Designing a nanobody against an ANTAR domain-containing protein

The target is an ANTAR domain-containing protein from Candidatus Scatomorpha, possibly a single domain of it: MLVEEIRLVNRAKLILIKMRGMSEGEAHRFIVRSAMDRCVRKRAVAQEIIDYHEKYEEKRGSTRNAEGNSHRP

The starting nanobody, numbered sequentially rather than by an antibody scheme, is: QVKLEESGGGLVQAGGSLRLSCAASGSISSILNMGWFRQAPGKEREFVADILWLLGLTYYADSVKGRFTIYRDNYKNTVYLQMNSLKPEDTAVYYCNAYVKAIDKDYWGQGTQVTVSS

Predicted structure:
Amino acid sequence: MLVEEIRLVNRAKLILIKMRGMSEGEAHRFIVRSAMDRCVRKRAVAQEIIDYHEKYEEKRGSTRNAEGNSHRP
Amino acid sequence: QVKLEESGGGLVQAGGSLRLSCAASGSISSILNMGWFRQAPGKEREFVADILWLLGLTYYADSVKGRFTIYRDNYKNTVYLQMNSLKPEDTAVYYCNAYVKAIDKDYWGQGTQVTVSS
Repeated sequence: MLVEEIRLVNRAKLILIKMRGMSEGEAHRFIVRSAMDRCVRKRAVAQEIIDYHEKYEEKRGSTRNAEGNSHRP
Repeated sequence: QVKLEESGGGLVQAGGSLRLSCAASGSISSILNMGWFRQAPGKEREFVADILWLLGLTYYADSVKGRFTIYRDNYKNTVYLQMNSLKPEDTAVYYCNAYVKAIDKDYWGQGTQVTVSS
């Protein structure tokens, strides 16, 4: 229970460091402050960051082929 | 269902500025993030900017960092894209996007044209 929340928070911190250039301390403070400001658990903040990161990876790789792939053989 | 309505596109000279707006309506309580993509003629649609709905964190494509700013109105379901220092290569149709994680679904606006003349 507490161990799982720590794992999610650590994953979210790593994402914030990679994607936003935060220091570890900045990422930690952001998660704690956001949880306090939103009146939610740190797990909920961490989960949103993780969910977005998964979607963001897809978005950056997405291609719109309205008429099919222009890379036809 | 989520409905998105873009506005604010137009013709502007290089170095100029525009602000795009995207109003969301419908089942908006479950939106994870909103943002903008763009598509120039003959090119693939590309990511421009995102904002997390709850947390307000922002993300940008490298090509627009420092020139574009995405933000939301805390009292409206509207996201804005402030575009400064515009270049001819920014010319594209800009599409508002909203993602709902619970159903793994993207919603798209109909697009607004931005044209930057040299």

Every structure and binding outcome here is predicted by computation, and none has been measured.

Trial 1. The binder's Leu54, in CDR2, rests against the target's Arg38 and Glu48 and makes a backbone hydrogen bond to Arg38. What happens with L54N? Prediction: The mutant scores above the starting design and becomes the current lead. Asn54 still touches Arg38 but gives up the hydrogen bond and Glu48, while the binder's Tyr59 leaves the target's Met19. These losses do not explain the gain, though a polar amide may suit such charged neighbors better than leucine does.

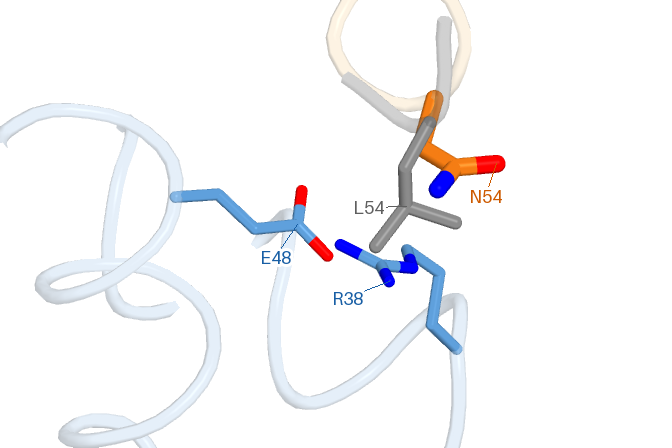
L54N near the target's Arg38 and Glu48, with the old side chain gray, the new one orange and target residues blue. Here and below, any dashes link polar atoms that lie close in one sampled model; some don't hold up in repeat predictions, and the text doesn't count them.

Trial 2. Also in CDR2, Thr58 hydrogen-bonds to the target's Arg20, partly through backbone. How does an aromatic ring, T58Y, fare here? Prediction: Predicted affinity is higher, and the current lead now carries L54N+T58Y. Tyr58 keeps the backbone bond and lies against Arg20, probably because a flat ring pairs well with arginine's positive guanidinium group. The binder's Asp50, Asn54 and Leu57 also gain contacts with the target's Tyr52, Glu48 and Leu16, respectively, although Leu32 loses Tyr52.

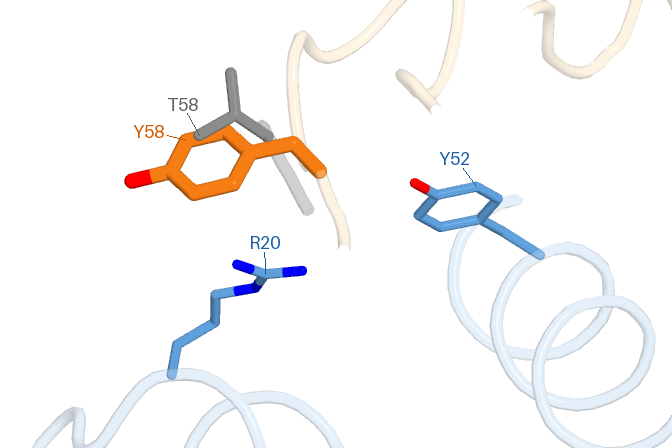
T58Y with the target's Arg20 and Tyr52.

Trial 3. In CDR3, Asp106 forms a salt bridge with the target's Lys55. What does D106Y do? Prediction: It is predicted to diminish binding sharply. Tyr106 reaches the target's Lys59 and hydrogen-bonds to Glu67, while Lys55 picks up a salt bridge to the binder's Asp104 and a hydrogen bond to Tyr99. The original charge pair seems to be worth more than all these replacements.

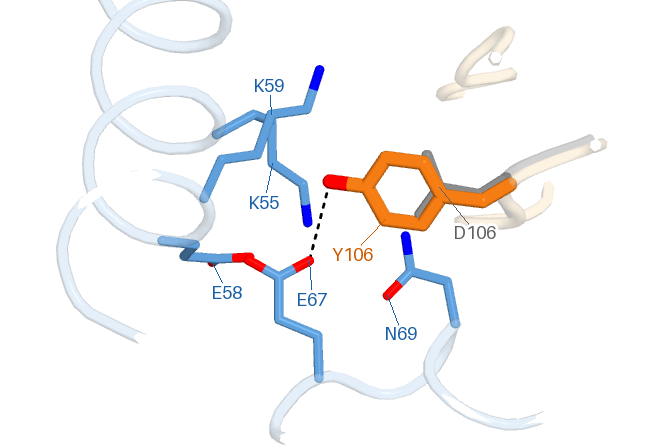
D106Y among the target's Lys55, Glu58, Lys59, Glu67 and Asn69.

Trial 4. Lys101, another CDR3 residue, leans on the target's Asp51. What would you expect from K101Y? Prediction: The mutant is far less likely to bind, by the model. The complex cannot be placed with confidence, so there are no new contacts to read. Removing a positive charge from beside an aspartate is one plausible cause.

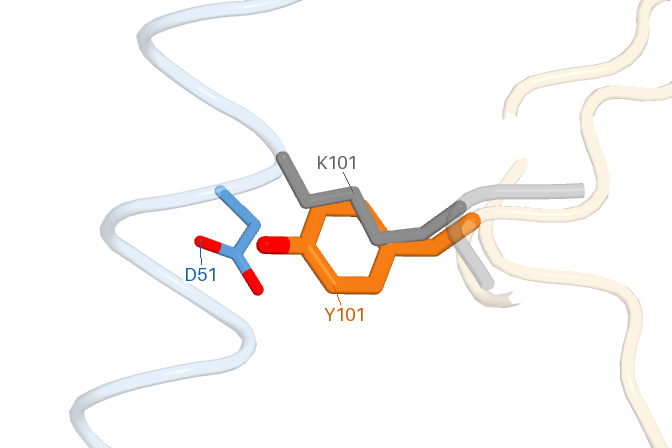
K101Y with the target's Asp51.

Trial 5. Lys105 in CDR3 has no consistent contact with the target. How does K105T compare with the current lead? Prediction: The two score about the same, and the mutation is not kept. Thr105 finds no lasting partner either, which suggests that this side chain contributes little to the interface.

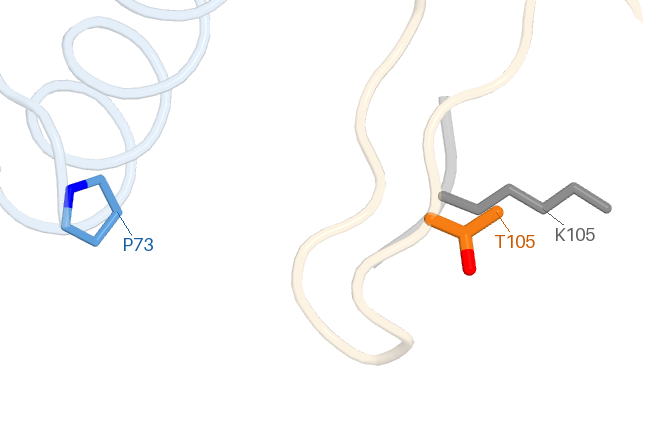
K105T with the target's Pro73.

Trial 6. Leu57 in CDR2 nestles among the target's Leu16, Arg20, Phe30, Ile49 and Tyr52, with a backbone hydrogen bond to Tyr52. What follows from L57F? Prediction: This mutation is computed to be strongly unfavorable. Phe57 retains Leu16, Arg20 and Phe30 and adds the target's Met22, but loses Ile49 and Tyr52, hydrogen bond included. The binder's Leu52 now touches Ile49. The ring is probably too large to settle where leucine sits.

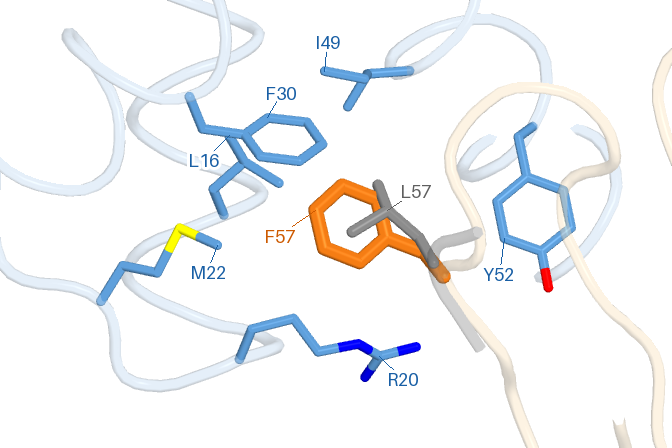
L57F among the target's Leu16, Arg20, Met22, Phe30, Ile49 and Tyr52.

Trial 7. The binder's Tyr58 lies against the target's Arg20 and shares a backbone hydrogen bond with it. What if it becomes aliphatic, as in Y58L? Prediction: The mutant scores below the current lead. Leu58 preserves the bond but not the packing on Arg20. The binder's Leu57 loses the target's Leu16 and Ile49, and Asp50 loses its backbone bond to Tyr52, though Leu32 regains that tyrosine. Position 58 appears to benefit from a ring more than from hydrophobicity alone.

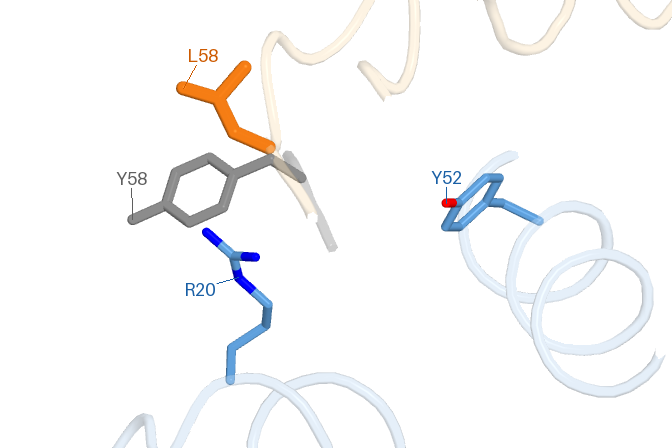
Y58L with the target's Arg20 and Tyr52.

Trial 8. Tyr59 in CDR2 contacts the target's Met19, Tyr52 and Tyr56, with a backbone hydrogen bond to Tyr52 and a hydrogen bond to His53. What is the effect of Y59F, which removes only the hydroxyl? Prediction: Predicted affinity is lower. Phe59 touches Met19, Arg20 and Tyr52, but both hydrogen bonds and the Tyr56 contact disappear. The binder's Asp50 and Asn54 lose hydrogen bonds too. The hydroxyl likely holds the ring in position by bonding to His53.

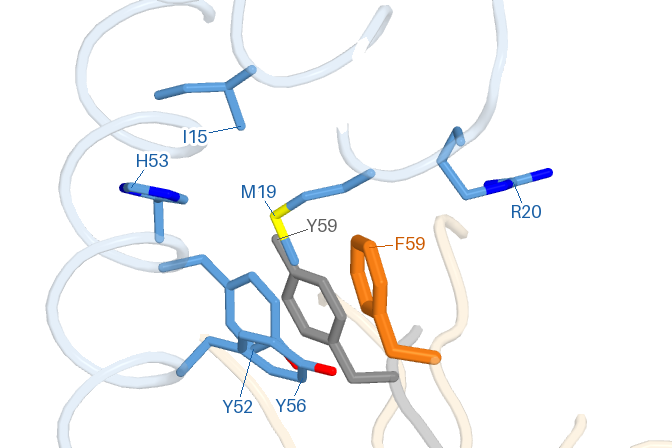
Y59F among the target's Ile15, Met19, Arg20, Tyr52, His53 and Tyr56.

Trial 9. Return to the binder's Lys101, beside the target's Asp51. How does the compact proline of K101P perform? Prediction: It scores far below the current lead. Pro101 has no persistent target contact, and the binder's Leu32 regaining the target's Tyr52 does not compensate. Like tyrosine, proline lacks lysine's charge and flexible reach, and it may also distort CDR3.

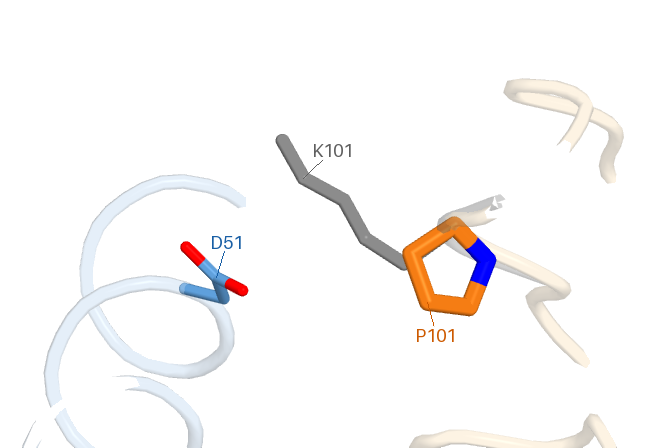
K101P with the target's Asp51.

Trial 10. Tyr99 in CDR3 rests against the target's Lys55. What does the model make of Y99K? Prediction: Binding is predicted to be greatly diminished. Lys99 only grazes Lys55. Elsewhere the binder's Leu52, Leu55 and Leu57 gain contacts, while Leu32, Asn54 and Tyr59 lose some. A ring offers the target's lysine a surface to lie on, whereas a second lysine probably repels it.

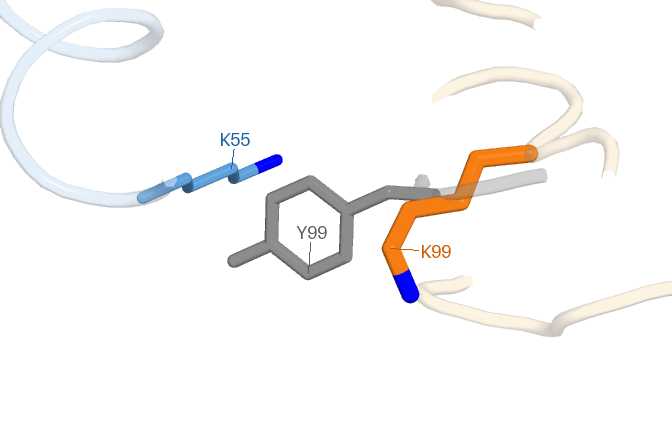
Y99K with the target's Lys55.

Trial 11. Asp50 in CDR2 packs against and hydrogen-bonds to the target's Tyr52, and it forms a salt bridge with Lys59. Where does D50W leave the design? Prediction: By the model, it is much less likely to bind. Trp50 spreads across the target's Tyr52, Lys55, Tyr56 and Lys59, but of its polar links only the backbone bond to Tyr52 survives. The binder's Phe47, Leu57 and Tyr59 all lose contacts. Broader coverage apparently cannot replace a well-placed carboxylate, and the bulk may disturb its neighbors.

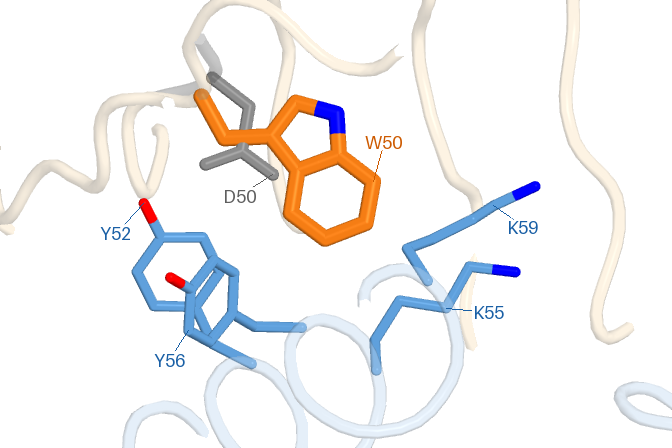
D50W among the target's Tyr52, Lys55, Tyr56 and Lys59.

Trial 12. Consider again the binder's Tyr58, with its packing and backbone hydrogen bond to the target's Arg20. What comes of Y58W? Prediction: The mutation is computed to be favorable and joins L54N in the current lead. Trp58 lies against Arg20 without the backbone bond. Since leucine keeps that bond and scores below tyrosine, the aromatic face seems to matter more, and tryptophan offers a broader one.

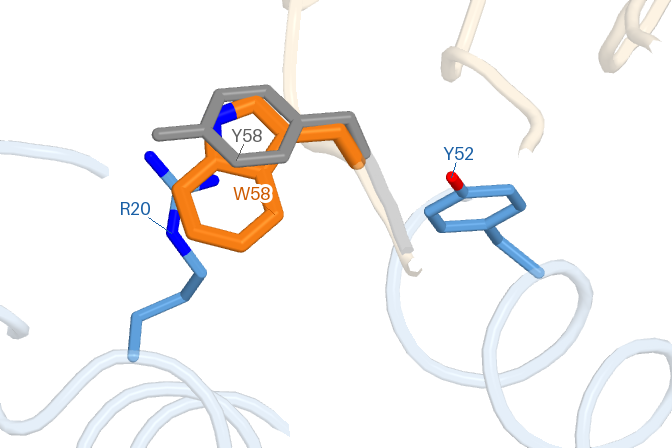
Y58W with the target's Arg20 and Tyr52.

Trial 13. In CDR1, Asn33 touches the target's Tyr52. How does the longer, charged side chain of N33R do? Prediction: Predicted affinity is much lower. Arg33 maintains the Tyr52 contact but brings its positive charge close to the target's Lys59. Repulsion is the likely cost, especially beside a lysine that the binder's Asp50 uses for a salt bridge.

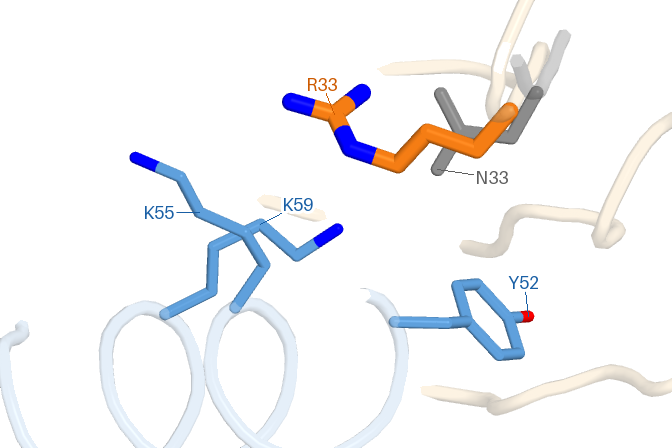
N33R near the target's Tyr52, Lys55 and Lys59.

Trial 14. The binder's Leu57 now contacts the target's Leu16, Phe30, Ile49 and Tyr52, still with a backbone hydrogen bond to Tyr52. What about L57W? Prediction: The mutant falls far below the current lead in score. No reliable binding geometry emerges, so the cause cannot be read from contacts. Taken with phenylalanine, the result suggests that this hydrophobic site has little room for an aromatic ring.

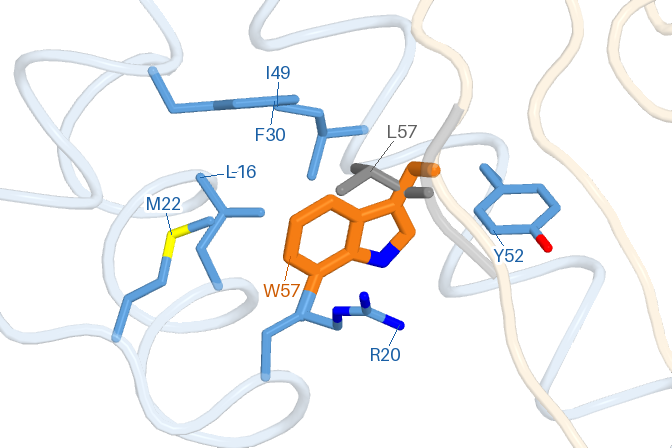
L57W among the target's Leu16, Arg20, Met22, Phe30, Ile49 and Tyr52.

Trial 15. Lys101 of the binder still sits against the target's Asp51. What does K101W bring? Prediction: The change is computed to be highly unfavorable. Trp101 scarcely reaches Asp51. The binder's Tyr59 loses its backbone bond to the target's Tyr52, while Leu55 gains Glu48 and Asn97 bonds to Lys59. Tyrosine, proline and tryptophan differ in shape but are all uncharged, which points to lysine's charge or flexibility as the useful feature.

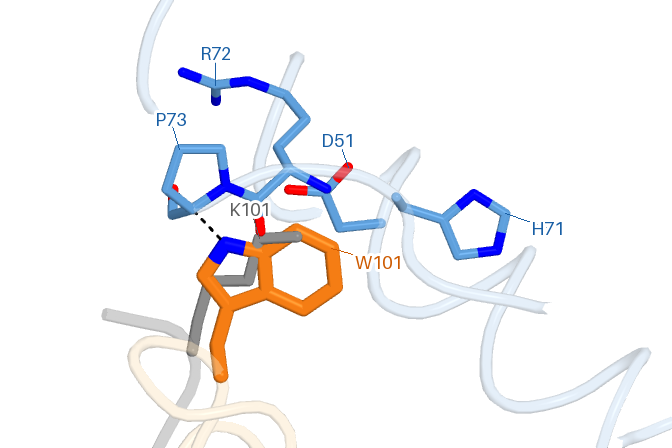
K101W with the target's Asp51, His71, Arg72 and Pro73.

Trial 16. Leu55 in CDR2 covers the target's Phe30, Val45 and Ile49. What is the result of L55R? Prediction: The mutant is far less likely to bind, according to the model. Arg55 abandons all three and ends up against the target's Arg38, which the binder's Asn54 no longer touches. The binder's Tyr59 also loses contacts. The mutation probably pays twice, by uncovering a hydrophobic patch and by pairing two positive charges.

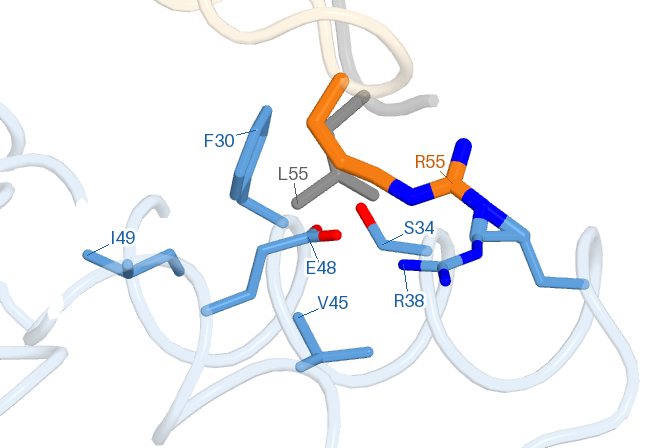
L55R among the target's Phe30, Ser34, Arg38, Val45, Glu48 and Ile49.

Trial 17. Gly56, between the binder's Leu55 and Leu57, only brushes the target's Arg20. What happens when G56Y gives it a side chain? Prediction: It is predicted to diminish binding markedly. The new tyrosine makes only glancing contact with the target's Phe30, and Leu57 loses its backbone bond to the target's Tyr52. Glycine can adopt backbone angles that other residues resist, so it may allow the turn that positions both leucines.

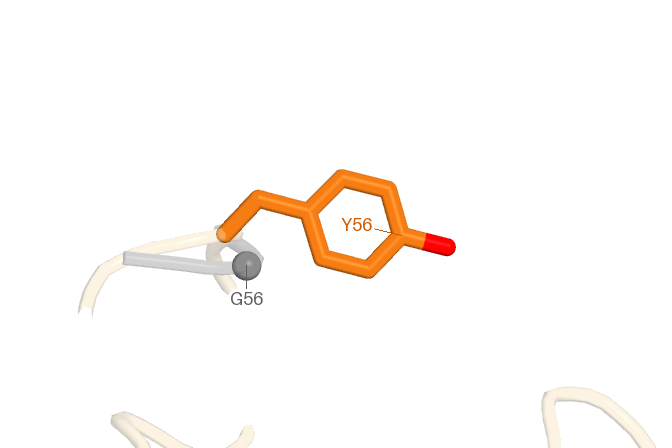
G56Y, with no target residue near enough to be drawn.

The best design overall is the lead from trial 12, which carries L54N+T58W relative to the start. It scores far above the starting nanobody, and its interface is predicted with confidence.

Final sequence: QVKLEESGGGLVQAGGSLRLSCAASGSISSILNMGWFRQAPGKEREFVADILWNLGLWYYADSVKGRFTIYRDNYKNTVYLQMNSLKPEDTAVYYCNAYVKAIDKDYWGQGTQVTVSS

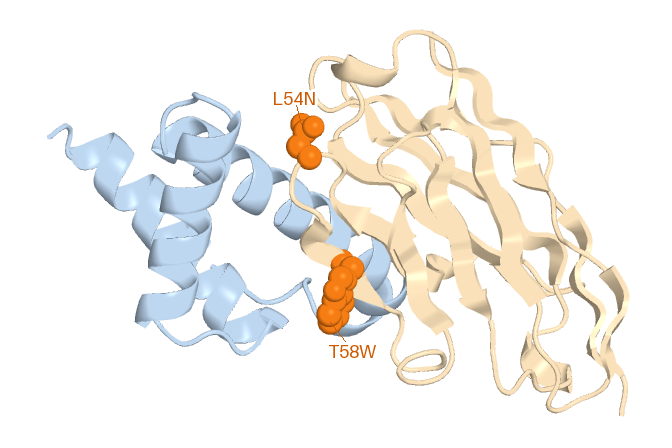
The whole final complex, with the target pale blue, the binder pale orange and the side chains that differ from the start shown as orange spheres.

What does this target want from a binder? The predictions favor a CDR2 that fits closely against its helices. Leucines at binder positions 55 and 57 cover the hydrophobic surface formed by the target's Leu16, Phe30, Val45, Ile49 and Tyr52, with glycine between them. Position 58 favors an aromatic ring against the target's Arg20, with tryptophan ahead of tyrosine. Position 59 favors tyrosine, whose hydroxyl can reach the target's His53, and position 54 prefers asparagine to leucine beside Arg38.

Around this core, the model favors complementary charges: the binder's Asp50 with the target's Lys59, Asp106 with Lys55, and Lys101 near Asp51. It also favors keeping the binder's Tyr99 against the target's Lys55 and the small, neutral Asn33 against Tyr52. The predictions argue against positive charges at binder positions 33, 55 and 99, against rings at 56 and 57, and against trading the charged residues at 50, 101 and 106 for aromatic bulk, even when that bulk touches more of the target.